# Tuning an antibody against ribosomal protein eL31

The target is eL31, a protein of the large ribosomal subunit, here from archaea of the TACK group. The binder is an antibody Fv, made of heavy (HC) and light (LC) variable domains.

Target sequence: MSESEAIPERVYVIPLRKAYYVPRKKRANKAVRIIREFVQRHLHVSEVKIGSRLNEYVWSRNCEKPPRKVKVVVRKLDEETAEVDLASE

Starting antibody: VH: QVQLVQSGAEVKKPGSSVKVSCKASGGTISDYSVSWVRQAPGQGLEWMGWIWHLVDATNYAQKFQGRVIITADESSNTAYMELNSLKSEDTAVYYCAKEARERYGSGRRPGAGAFDIWGQGTMVTVSS VL: DIVLTQTPLSLPVSLGDQASISCRSSQSLLSSNGYSVLHWYLQKPGQSPKLLIYKVSNRASGVPDRFSGSGSGTDFTLKISRVEAEDLGVYFCSQEDYKGITTFGAGTKLELK

This is the structural model for those sequences.
């Protein structure tokens, strides 16, 4: 039985410091926007699916205290869609 | 409508530095990345790096690592490129260019590294 | 870094001719993204470059439909169905890799015979 090659995964460290440049209630939303735009740019996709572990990590302290940076794993699912989640380890 | 207007021509001596400005109008410079691209007389285009203010990130071509510093000042809506330790080979026209954004439903997304608006260029001459 | 090789470097034409310009990448632009991303610019004499085609085949705003782009993987082509005087100048291809690094081809000068 032949195995197809795994879909390529890429690891990035995304700085989220700019999320703190908005009012406290909007910071987690800004962090998600930064992650989404980063992935859209580097994978050349229009749609980004945020994984559950990453979502929980960004929102874990309510919307006011997103992390300063995040290490993520990203893979392209199809021509216009990528998936991003919190990196293991 | 975004426009990029660059600072005027400069004549520099070898070993010195130059800092070229790129002022945006008709839009906010922090909404997209800005790249710097140079062109030596009679030569092709050479990408130097970009600044992506949204993400607080810069990226530089390996050739210019350690010599180029790209910055932005949101309050003046201006990006800057500083090139240090100038040599005669650095004589070129220096352009700033903004990341294209394309329609995506009712919004916009990054244009995959395309540059849709360019400054007019700044001639930097390095001679002894 | 990905090297883009353009051919020819000079393309003499008569007005009304069809023109074809090639851009070849040193690495596949398809493999890791599942989708090729390559852009074309025109620089007319004394002017800044202008975006012509983005993402292989999409014309930028205001670009006439006589310009078309095609290709995938390592081989990409820009075609002009009927060259007009305003099309003369230097054409550059470019790409941005997964690290955010942009490279340009050396350029193809479209000029009158």
């Amino acid at each position: 039985m032949s195995e197809s090659e795994a879909i390529p995964e890429r690891v990035y460290v995304i700085p989220l410091r700019k999320a703190y440049y908005v009012p406290r209630k909007k910071r987690a939303n800004k962090a998600v926007r930064i992650i989404r735009e980063f992935v859209q740019r580097h994978l050349h996709v229009s749609e980004v699916k945020i994984g559950s572990r990453l979502n929980e990590y960004v929102w874990s302290r309510n919307c006011e205290k997103p992390p300063r940076k995040v290490k993520v794993v990203v893979r392209k699912l199809d021509e216009e869609t990528a998936e991003v989640d919190l990196a293991s380890e | 409508q975004v426009q990029l207007v660059q600072s005027g021509a400069e004549v520099k001596k070898p070993g010195s530095s130059v800092k070229v400005s790129c002022k945006a109008s008709g839009g906010t410079i922090s909404d997209y990345s800005v790249s710097w691209v140079r062109q030596a007389p009679g030569q092709g285009l050479e990408w130097m790096g970009w600044i992506w203010h949204l993400v607080d990130a810069t990226n530089y071509a390996q050739k210019f690592q350690g010599r180029v510093i790209i910055t932005a000042d949101e309050s003046s809506n201006t990006a800057y490129m500083e090139l240090n330790s100038l040599k005669s080979e650095d004589t070129a026209v220096y352009y700033c260019a903004k990341e294209a954004r394309e329609r995506y439903g009712s919004g916009r997304r990054p244009g995959a590294g395309a540059f849709d608006i360019w400054g007019q260029g700044t001639m930097v001459t390095v001679s002894s | 870094d990905i090297v883009l090789t353009q051919t020819p470097l000079s393309l003499p034409v008569s007005l009304g001719d069809q023109a074809s310009i090639s851009c070849r990448s040193s690495q596949s632009l398809l493999s890791s993204n599942g989708y090729s991303v390559l852009h074309w610019y025109l620089q007319k004499p004394g002017q800044s470059p202008k975006l012509l085609i983005y993402k292989v085949s999409n014309r930028a705003s205001g670009v006439p439909d006589r310009f078309s782009g095609s290709g995938s993987g390592t081989d990409f082509t820009l075609k002009i169905s009927r060259v007009e005087a305003e099309d003369l100048g230097v054409y550059f291809c470019s790409q941005e890799d997964y690290k955010g690094i942009t490279t340009f081809g050396a350029g193809t000068k479209l000029e009158l015979k």

The site includes a helical stretch bearing Arg33, Ile34, Glu37, Phe38, Arg41 and His42, followed by a loop with His44 and Ser46. Arg10, Arg17, Lys18 and Lys76 add positive charge around it.

Antibody residues are marked HC or LC and numbered sequentially along each chain; unmarked residues belong to the target. Each step mutates the running best, initially the starting antibody, and is compared with it. All structures and binding effects here are computed, and none is measured.

## LC G34L

What does LC G34L do in CDR-L1? It is predicted to boost binding and becomes the running best. LC Gly34 only grazes Lys76, whereas leucine rests against both Lys76 and Ile7. Its branched hydrocarbon probably fills space that glycine leaves empty, meeting Ile7 and the nonpolar stem of the lysine.

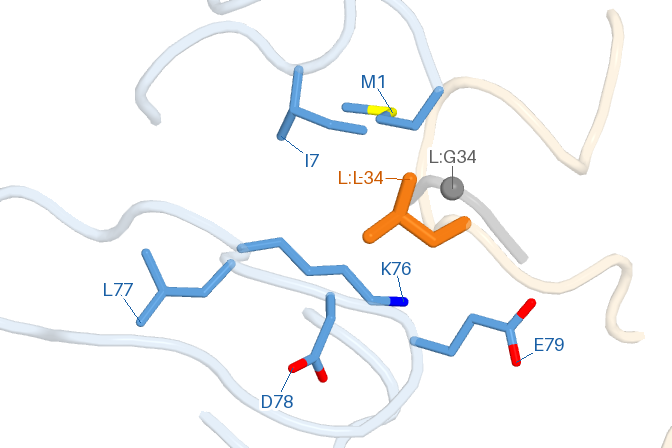
LC G34L near Ile7 and Lys76, with the old side chain gray, the new one orange and target residues blue. The close-ups each come from a single predicted structure, whose polar contacts are dashed; a bond that most other predictions lack is treated as absent in the text.

## HC R101K and LC K99G

How do HC R101K and LC K99G fare in the two CDR3 loops? The design ranks lower and is dropped. HC Arg101 forms a salt bridge with Glu37, despite lying near the positive Arg33. The shorter lysine keeps the charge but holds no steady contact. LC Gly99 also loses the former lysine's faint touch on His42, so either mutation could be responsible.

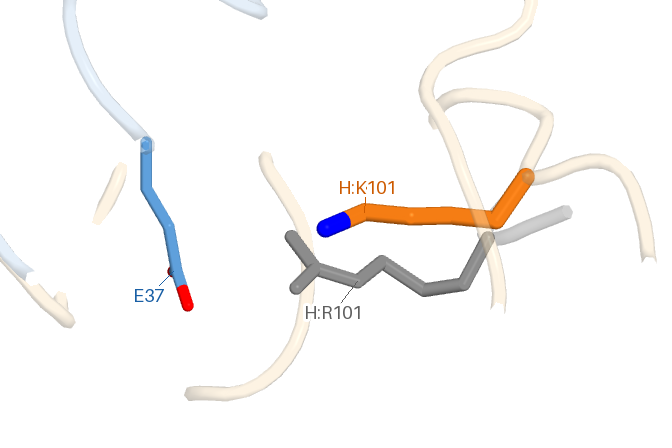
HC R101K beside Glu37.

## LC S31Q/Y98D

What follows from LC S31Q/Y98D, in CDR-L1 and CDR-L3? The pair is expected to hurt and is not kept. LC Tyr98 lies against Arg10 and hydrogen-bonds through its backbone to Tyr12; aspartate trades both for a salt bridge with Arg10. LC position 31 makes no lasting contact either way, suggesting that the new charge pair does not repay the loss of the ring.

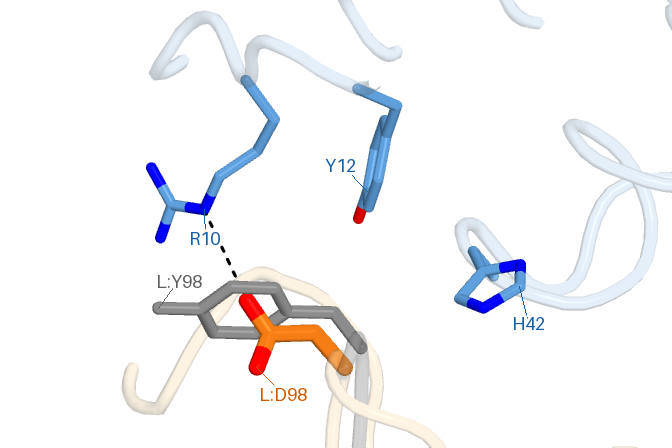
LC Y98D with Arg10, Tyr12 and His42.

## HC L54R and LC L34M

Where do HC L54R in CDR-H2 and LC L34M lead? The design ranks far lower and is discarded, with no reliable placement on the target. HC Leu54 had covered Ile34 and Glu37, and LC Leu34 had met Ile7 and Lys76. Arginine may be unwelcome beside nonpolar Ile34 and positive Arg33, though the methionine's share is unknown.

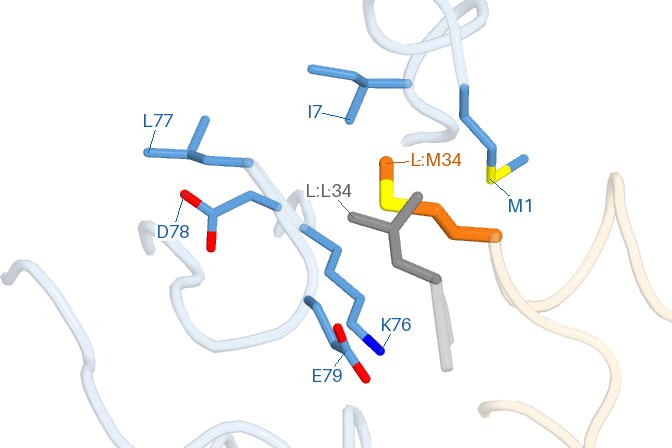
LC L34M near Ile7 and Lys76.

## LC K55R

Does LC K55R in CDR-L2 make a difference? The ranking is essentially unchanged, and the running best stands. The lysine has no steady partner, and arginine merely brushes His44. Exchanging one positive side chain for another at the rim seems to matter little.

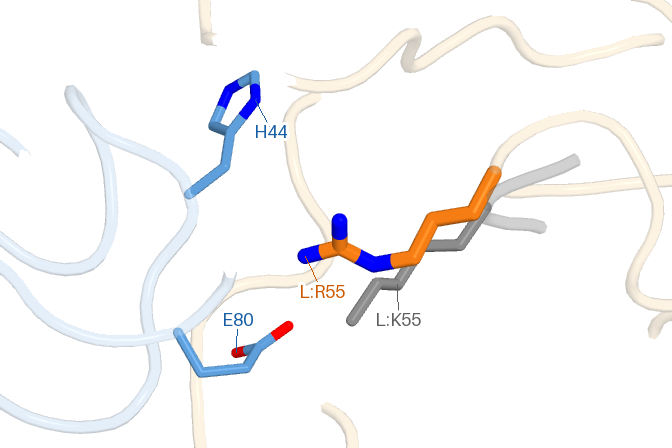
LC K55R near His44 and Glu80.

## HC L54F/R101Q and LC Y98Q/G100I

What about HC L54F/R101Q together with LC Y98Q/G100I? The combination is predicted to diminish binding and is set aside. HC Phe54 extends leucine's reach to Lys30 and Arg33, and LC Ile100 leans on Arg41 and His42. However, HC Gln101 loses the Glu37 salt bridge, and LC Gln98 stays against Arg10 without the backbone bond to Tyr12. The added contacts bring no net benefit, but no single cause can be identified.

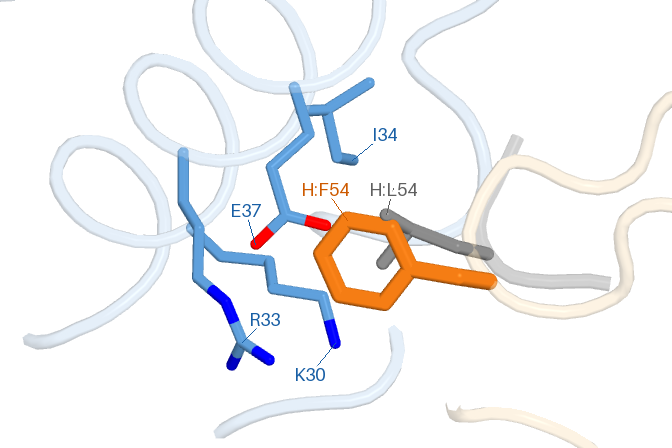
HC L54F with Lys30, Arg33, Ile34 and Glu37.

## HC R101V

How does HC R101V do alone? It ranks lower, so arginine stays. Small, uncharged valine cannot pair with Glu37, and elsewhere HC Trp50 loses contact with Arg41 and HC Leu54 with Ile34. In this setting, the arginine appears to contribute through its salt bridge, by steadying nearby loops, or both.

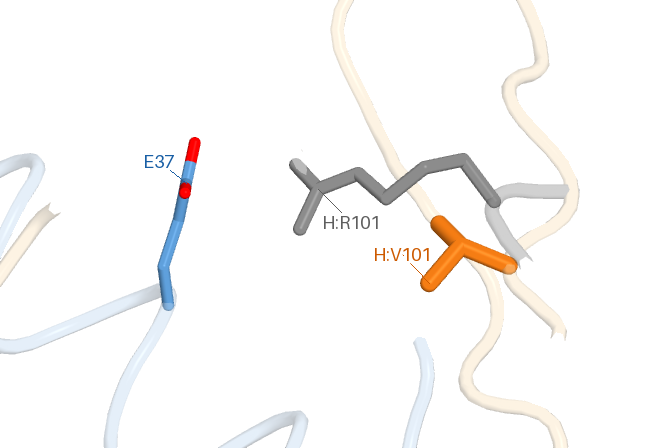
HC R101V beside Glu37.

## HC S33R

What happens with HC S33R in CDR-H1? The design ranks much lower and is abandoned, as no dependable complex emerges. The serine had hydrogen-bonded to Arg41. A long, positive replacement would probably both crowd and repel that target side chain.

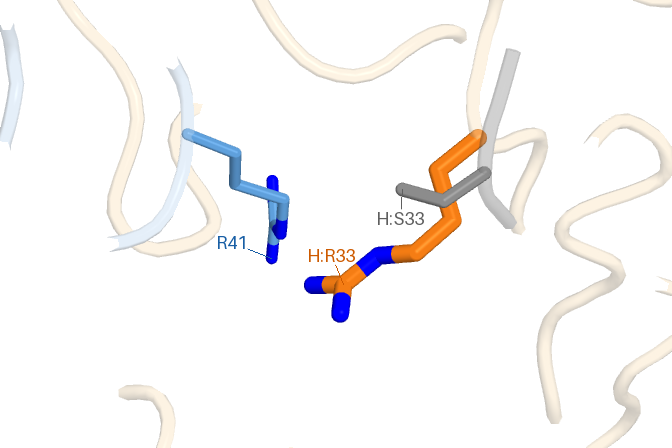
HC S33R beside Arg41.

## LC S31G/G100Y

What is the effect of LC S31G/G100Y? It is expected to hurt badly and is not carried forward. The binding arrangement becomes uncertain, although LC Ser31 had no steady contact and LC Gly100 only skimmed His42. Tyrosine may be too bulky beside Arg41 and His42, or adding one glycine and removing another may alter the loops' shapes.

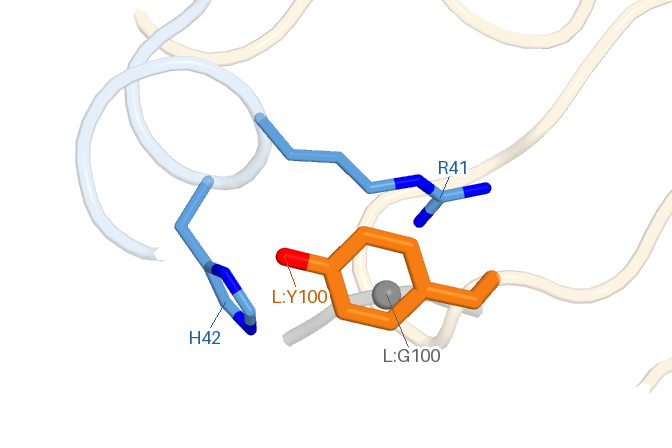
LC G100Y near Arg41 and His42.

## HC W52D and LC V37H

How does HC W52D in CDR-H2 work with LC V37H in CDR-L1? The pair ranks far lower and is dropped, with no convincing fit to the target. HC Trp52 had spanned Glu37, Phe38, Arg41 and His42, while LC Val37 sat against His44. Aspartate removes a broad ring and puts negative charge near Glu37, a plausible cause, though the histidine may also interfere.

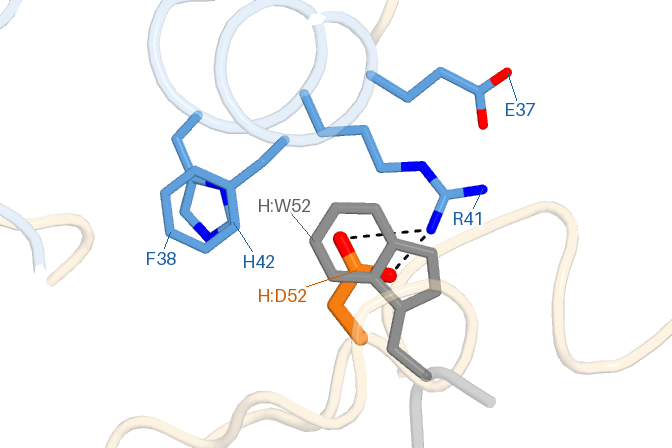
HC W52D with Glu37, Phe38, Arg41 and His42.

## HC D56W

What does HC D56W bring to CDR-H2? It is predicted to diminish binding, so aspartate remains. HC Asp56 holds Arg17 by a salt bridge and a backbone hydrogen bond while touching Lys18. Tryptophan keeps only the Lys18 contact. This positive patch seems to prefer an opposite charge to a large ring.

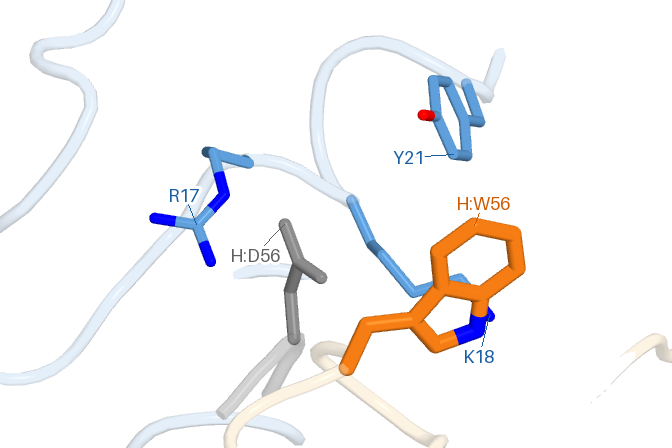
HC D56W with Arg17, Lys18 and Tyr21.

## LC L34G/K99G

How does LC L34G/K99G compare? It ranks lower and is not adopted. Restoring glycine at LC position 34 removes the contacts with Ile7 and Lys76, while LC position 99 grazes His42 either way. This agrees with the first step, although the second mutation may contribute.

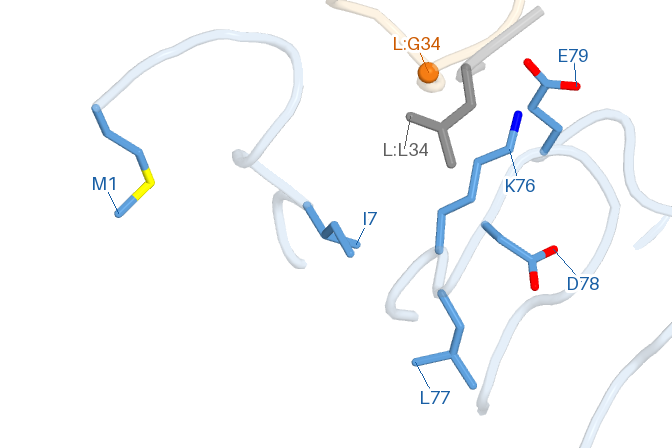
LC L34G near Ile7 and Lys76.

## HC S33A

Does HC S33A change anything? It is expected to hurt, and serine is retained. Alanine lacks the hydroxyl that bonds to Arg41 and hardly reaches that residue; HC Trp50 loses its Arg41 contact too. Since both alanine and arginine fare worse, the position seems to need a side chain that is small and polar.

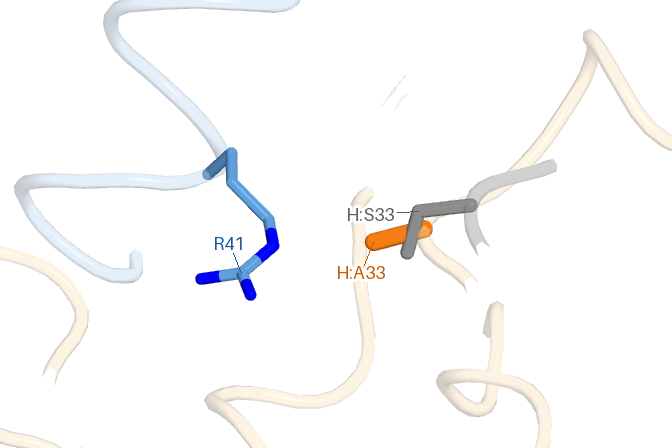
HC S33A beside Arg41.

## HC W52F/R101M/Y104G and LC Y98F

What comes of HC W52F/R101M/Y104G plus LC Y98F? The design ranks about level, leaving the running best in place. The antibody shifts, with HC Phe52 keeping Glu37 and Arg41 but releasing Phe38 and His42. HC Met101 gives up the Glu37 salt bridge, HC Gly104 leaves Ser46, and LC Phe98 retains Arg10 without the Tyr12 bond. New contacts, including HC Ser33 against Arg41 and HC Val55 against Glu37, may offset these losses.

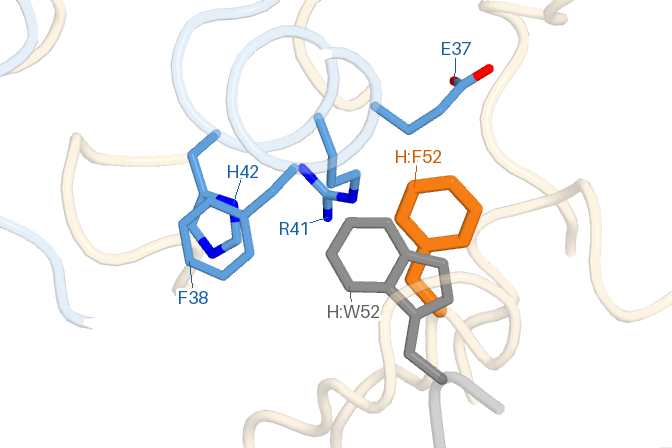
HC W52F with Glu37, Phe38, Arg41 and His42.

## HC S33E/W50V

What results from HC S33E/W50V? The design ranks far lower and is left behind, with no settled position on the target. Both original residues had engaged Arg41, HC Ser33 by a hydrogen bond and HC Trp50 by lying against it. Glutamate offers an opposite charge but may be too long for this spot, and valine cannot supply tryptophan's flat surface. Either change could explain the decline.

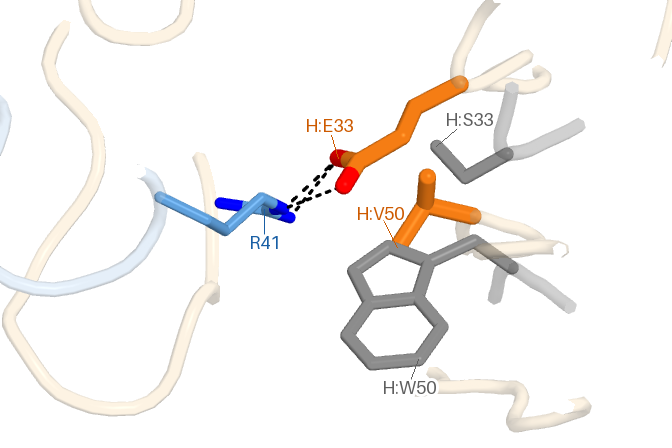
HC S33E/W50V beside Arg41.

## HC W52Y/H53D

What do the neighboring mutations HC W52Y/H53D do? Together they are predicted to boost binding, and they join the running best. The antibody repositions, and HC Tyr52 lies against Glu37 and Arg41, hydrogen-bonding to Glu37 while leaving Phe38 and His42. HC Asp53 replaces histidine's hydrogen bond to Lys18 with a salt bridge and a backbone hydrogen bond. An acid plausibly suits this positive patch, but the two mutations cannot be credited separately.

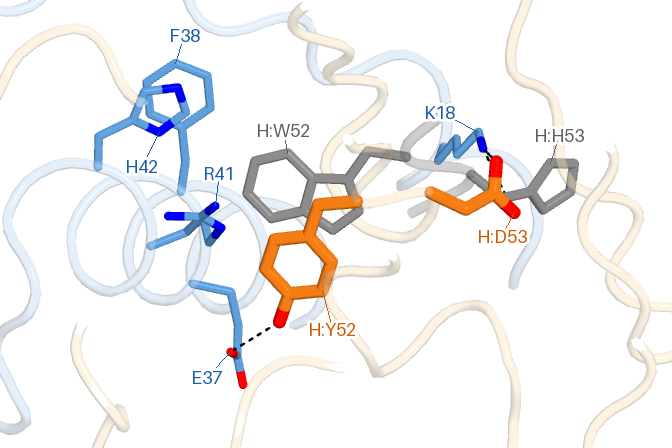
HC W52Y/H53D with Lys18, Glu37, Phe38, Arg41 and His42.

## HC Y52F/R101M/S106D and LC G100N

How do HC Y52F/R101M/S106D and LC G100N perform? The design ranks higher, and all four are carried forward. HC Phe52 stays against Glu37 and Arg41 without tyrosine's hydrogen bond, HC Met101 drops the Glu37 salt bridge, and HC position 106 has no steady contact before or after. LC Asn100 now rests on His42 and hydrogen-bonds to its backbone, where glycine had no lasting hold.

That new bond may help, though no variant isolates it. In this design HC Arg108 also pairs with Glu37, despite approaching Arg33, which could explain why HC Arg101 can be spared.

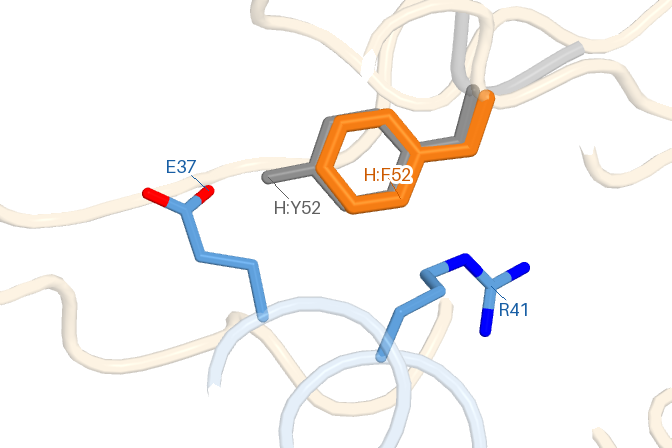
HC Y52F with Glu37 and Arg41.

## HC D53E and LC E96L

Where does HC D53E with LC E96L in CDR-L3 leave the design? The pair is expected to hurt greatly and is not kept. The antibody shifts, and HC Glu53 preserves the Lys18 salt bridge but not the backbone bond. LC Leu96 still touches His44, yet loses glutamate's hydrogen bond to it and the salt bridge with Arg41. Removing that charged partner is the likelier cause, although the longer acid may also contribute.

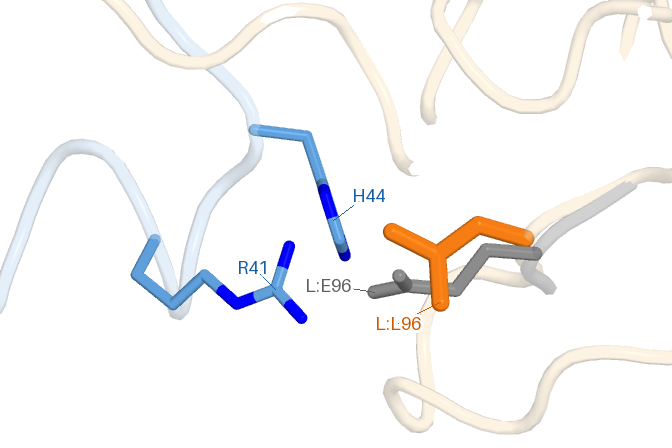
LC E96L with Arg41 and His44, the old antibody overlaid on the new position.

## The resulting antibody

The overall best carries HC W52F/H53D/R101M/S106D and LC G34L/G100N. It ranks far higher than the starting antibody, and its interface is predicted with confidence.

Final antibody: VH: QVQLVQSGAEVKKPGSSVKVSCKASGGTISDYSVSWVRQAPGQGLEWMGWIFDLVDATNYAQKFQGRVIITADESSNTAYMELNSLKSEDTAVYYCAKEAMERYGDGRRPGAGAFDIWGQGTMVTVSS VL: DIVLTQTPLSLPVSLGDQASISCRSSQSLLSSNLYSVLHWYLQKPGQSPKLLIYKVSNRASGVPDRFSGSGSGTDFTLKISRVEAEDLGVYFCSQEDYKNITTFGAGTKLELK

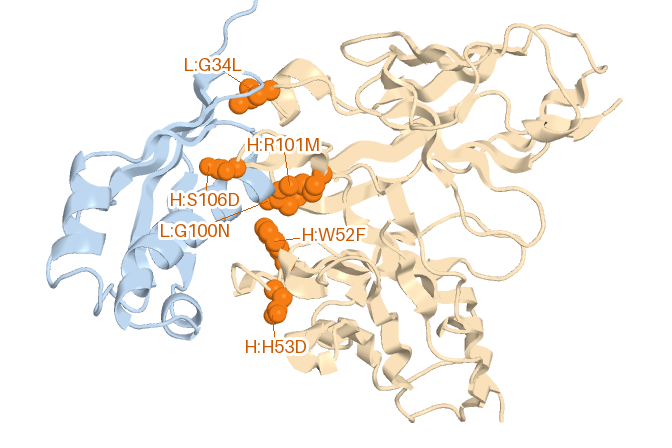
The whole final complex, with the target pale blue, the antibody pale orange and side chains that differ from the start as orange spheres.

## What this target wants

The predictions favor surrounding Arg41 with a small hydroxyl at HC Ser33, aromatic rings at HC positions 50 and 52, and acids at HC Glu99 and LC Glu96, both of which also bond to His44. They favor aspartates at HC positions 53 and 56 facing Lys18 and Arg17, and nonpolar HC Leu54 and Val55 along the helix. Glu37 has an arginine partner in all the leading designs, though its position in CDR-H3 can vary. At the edges, the preferred residues are LC Leu34 by Lys76, a ring at LC position 98 against Arg10, and possibly LC Asn100 at His42.

The predictions argue against enlarging HC Ser33 or removing its hydroxyl, and against replacing HC Asp56 with a bulky ring. Evidence from combined mutations also discourages losing the rings or LC Glu96 around Arg41, placing positive charge at HC position 54, and putting a large side chain at LC position 100.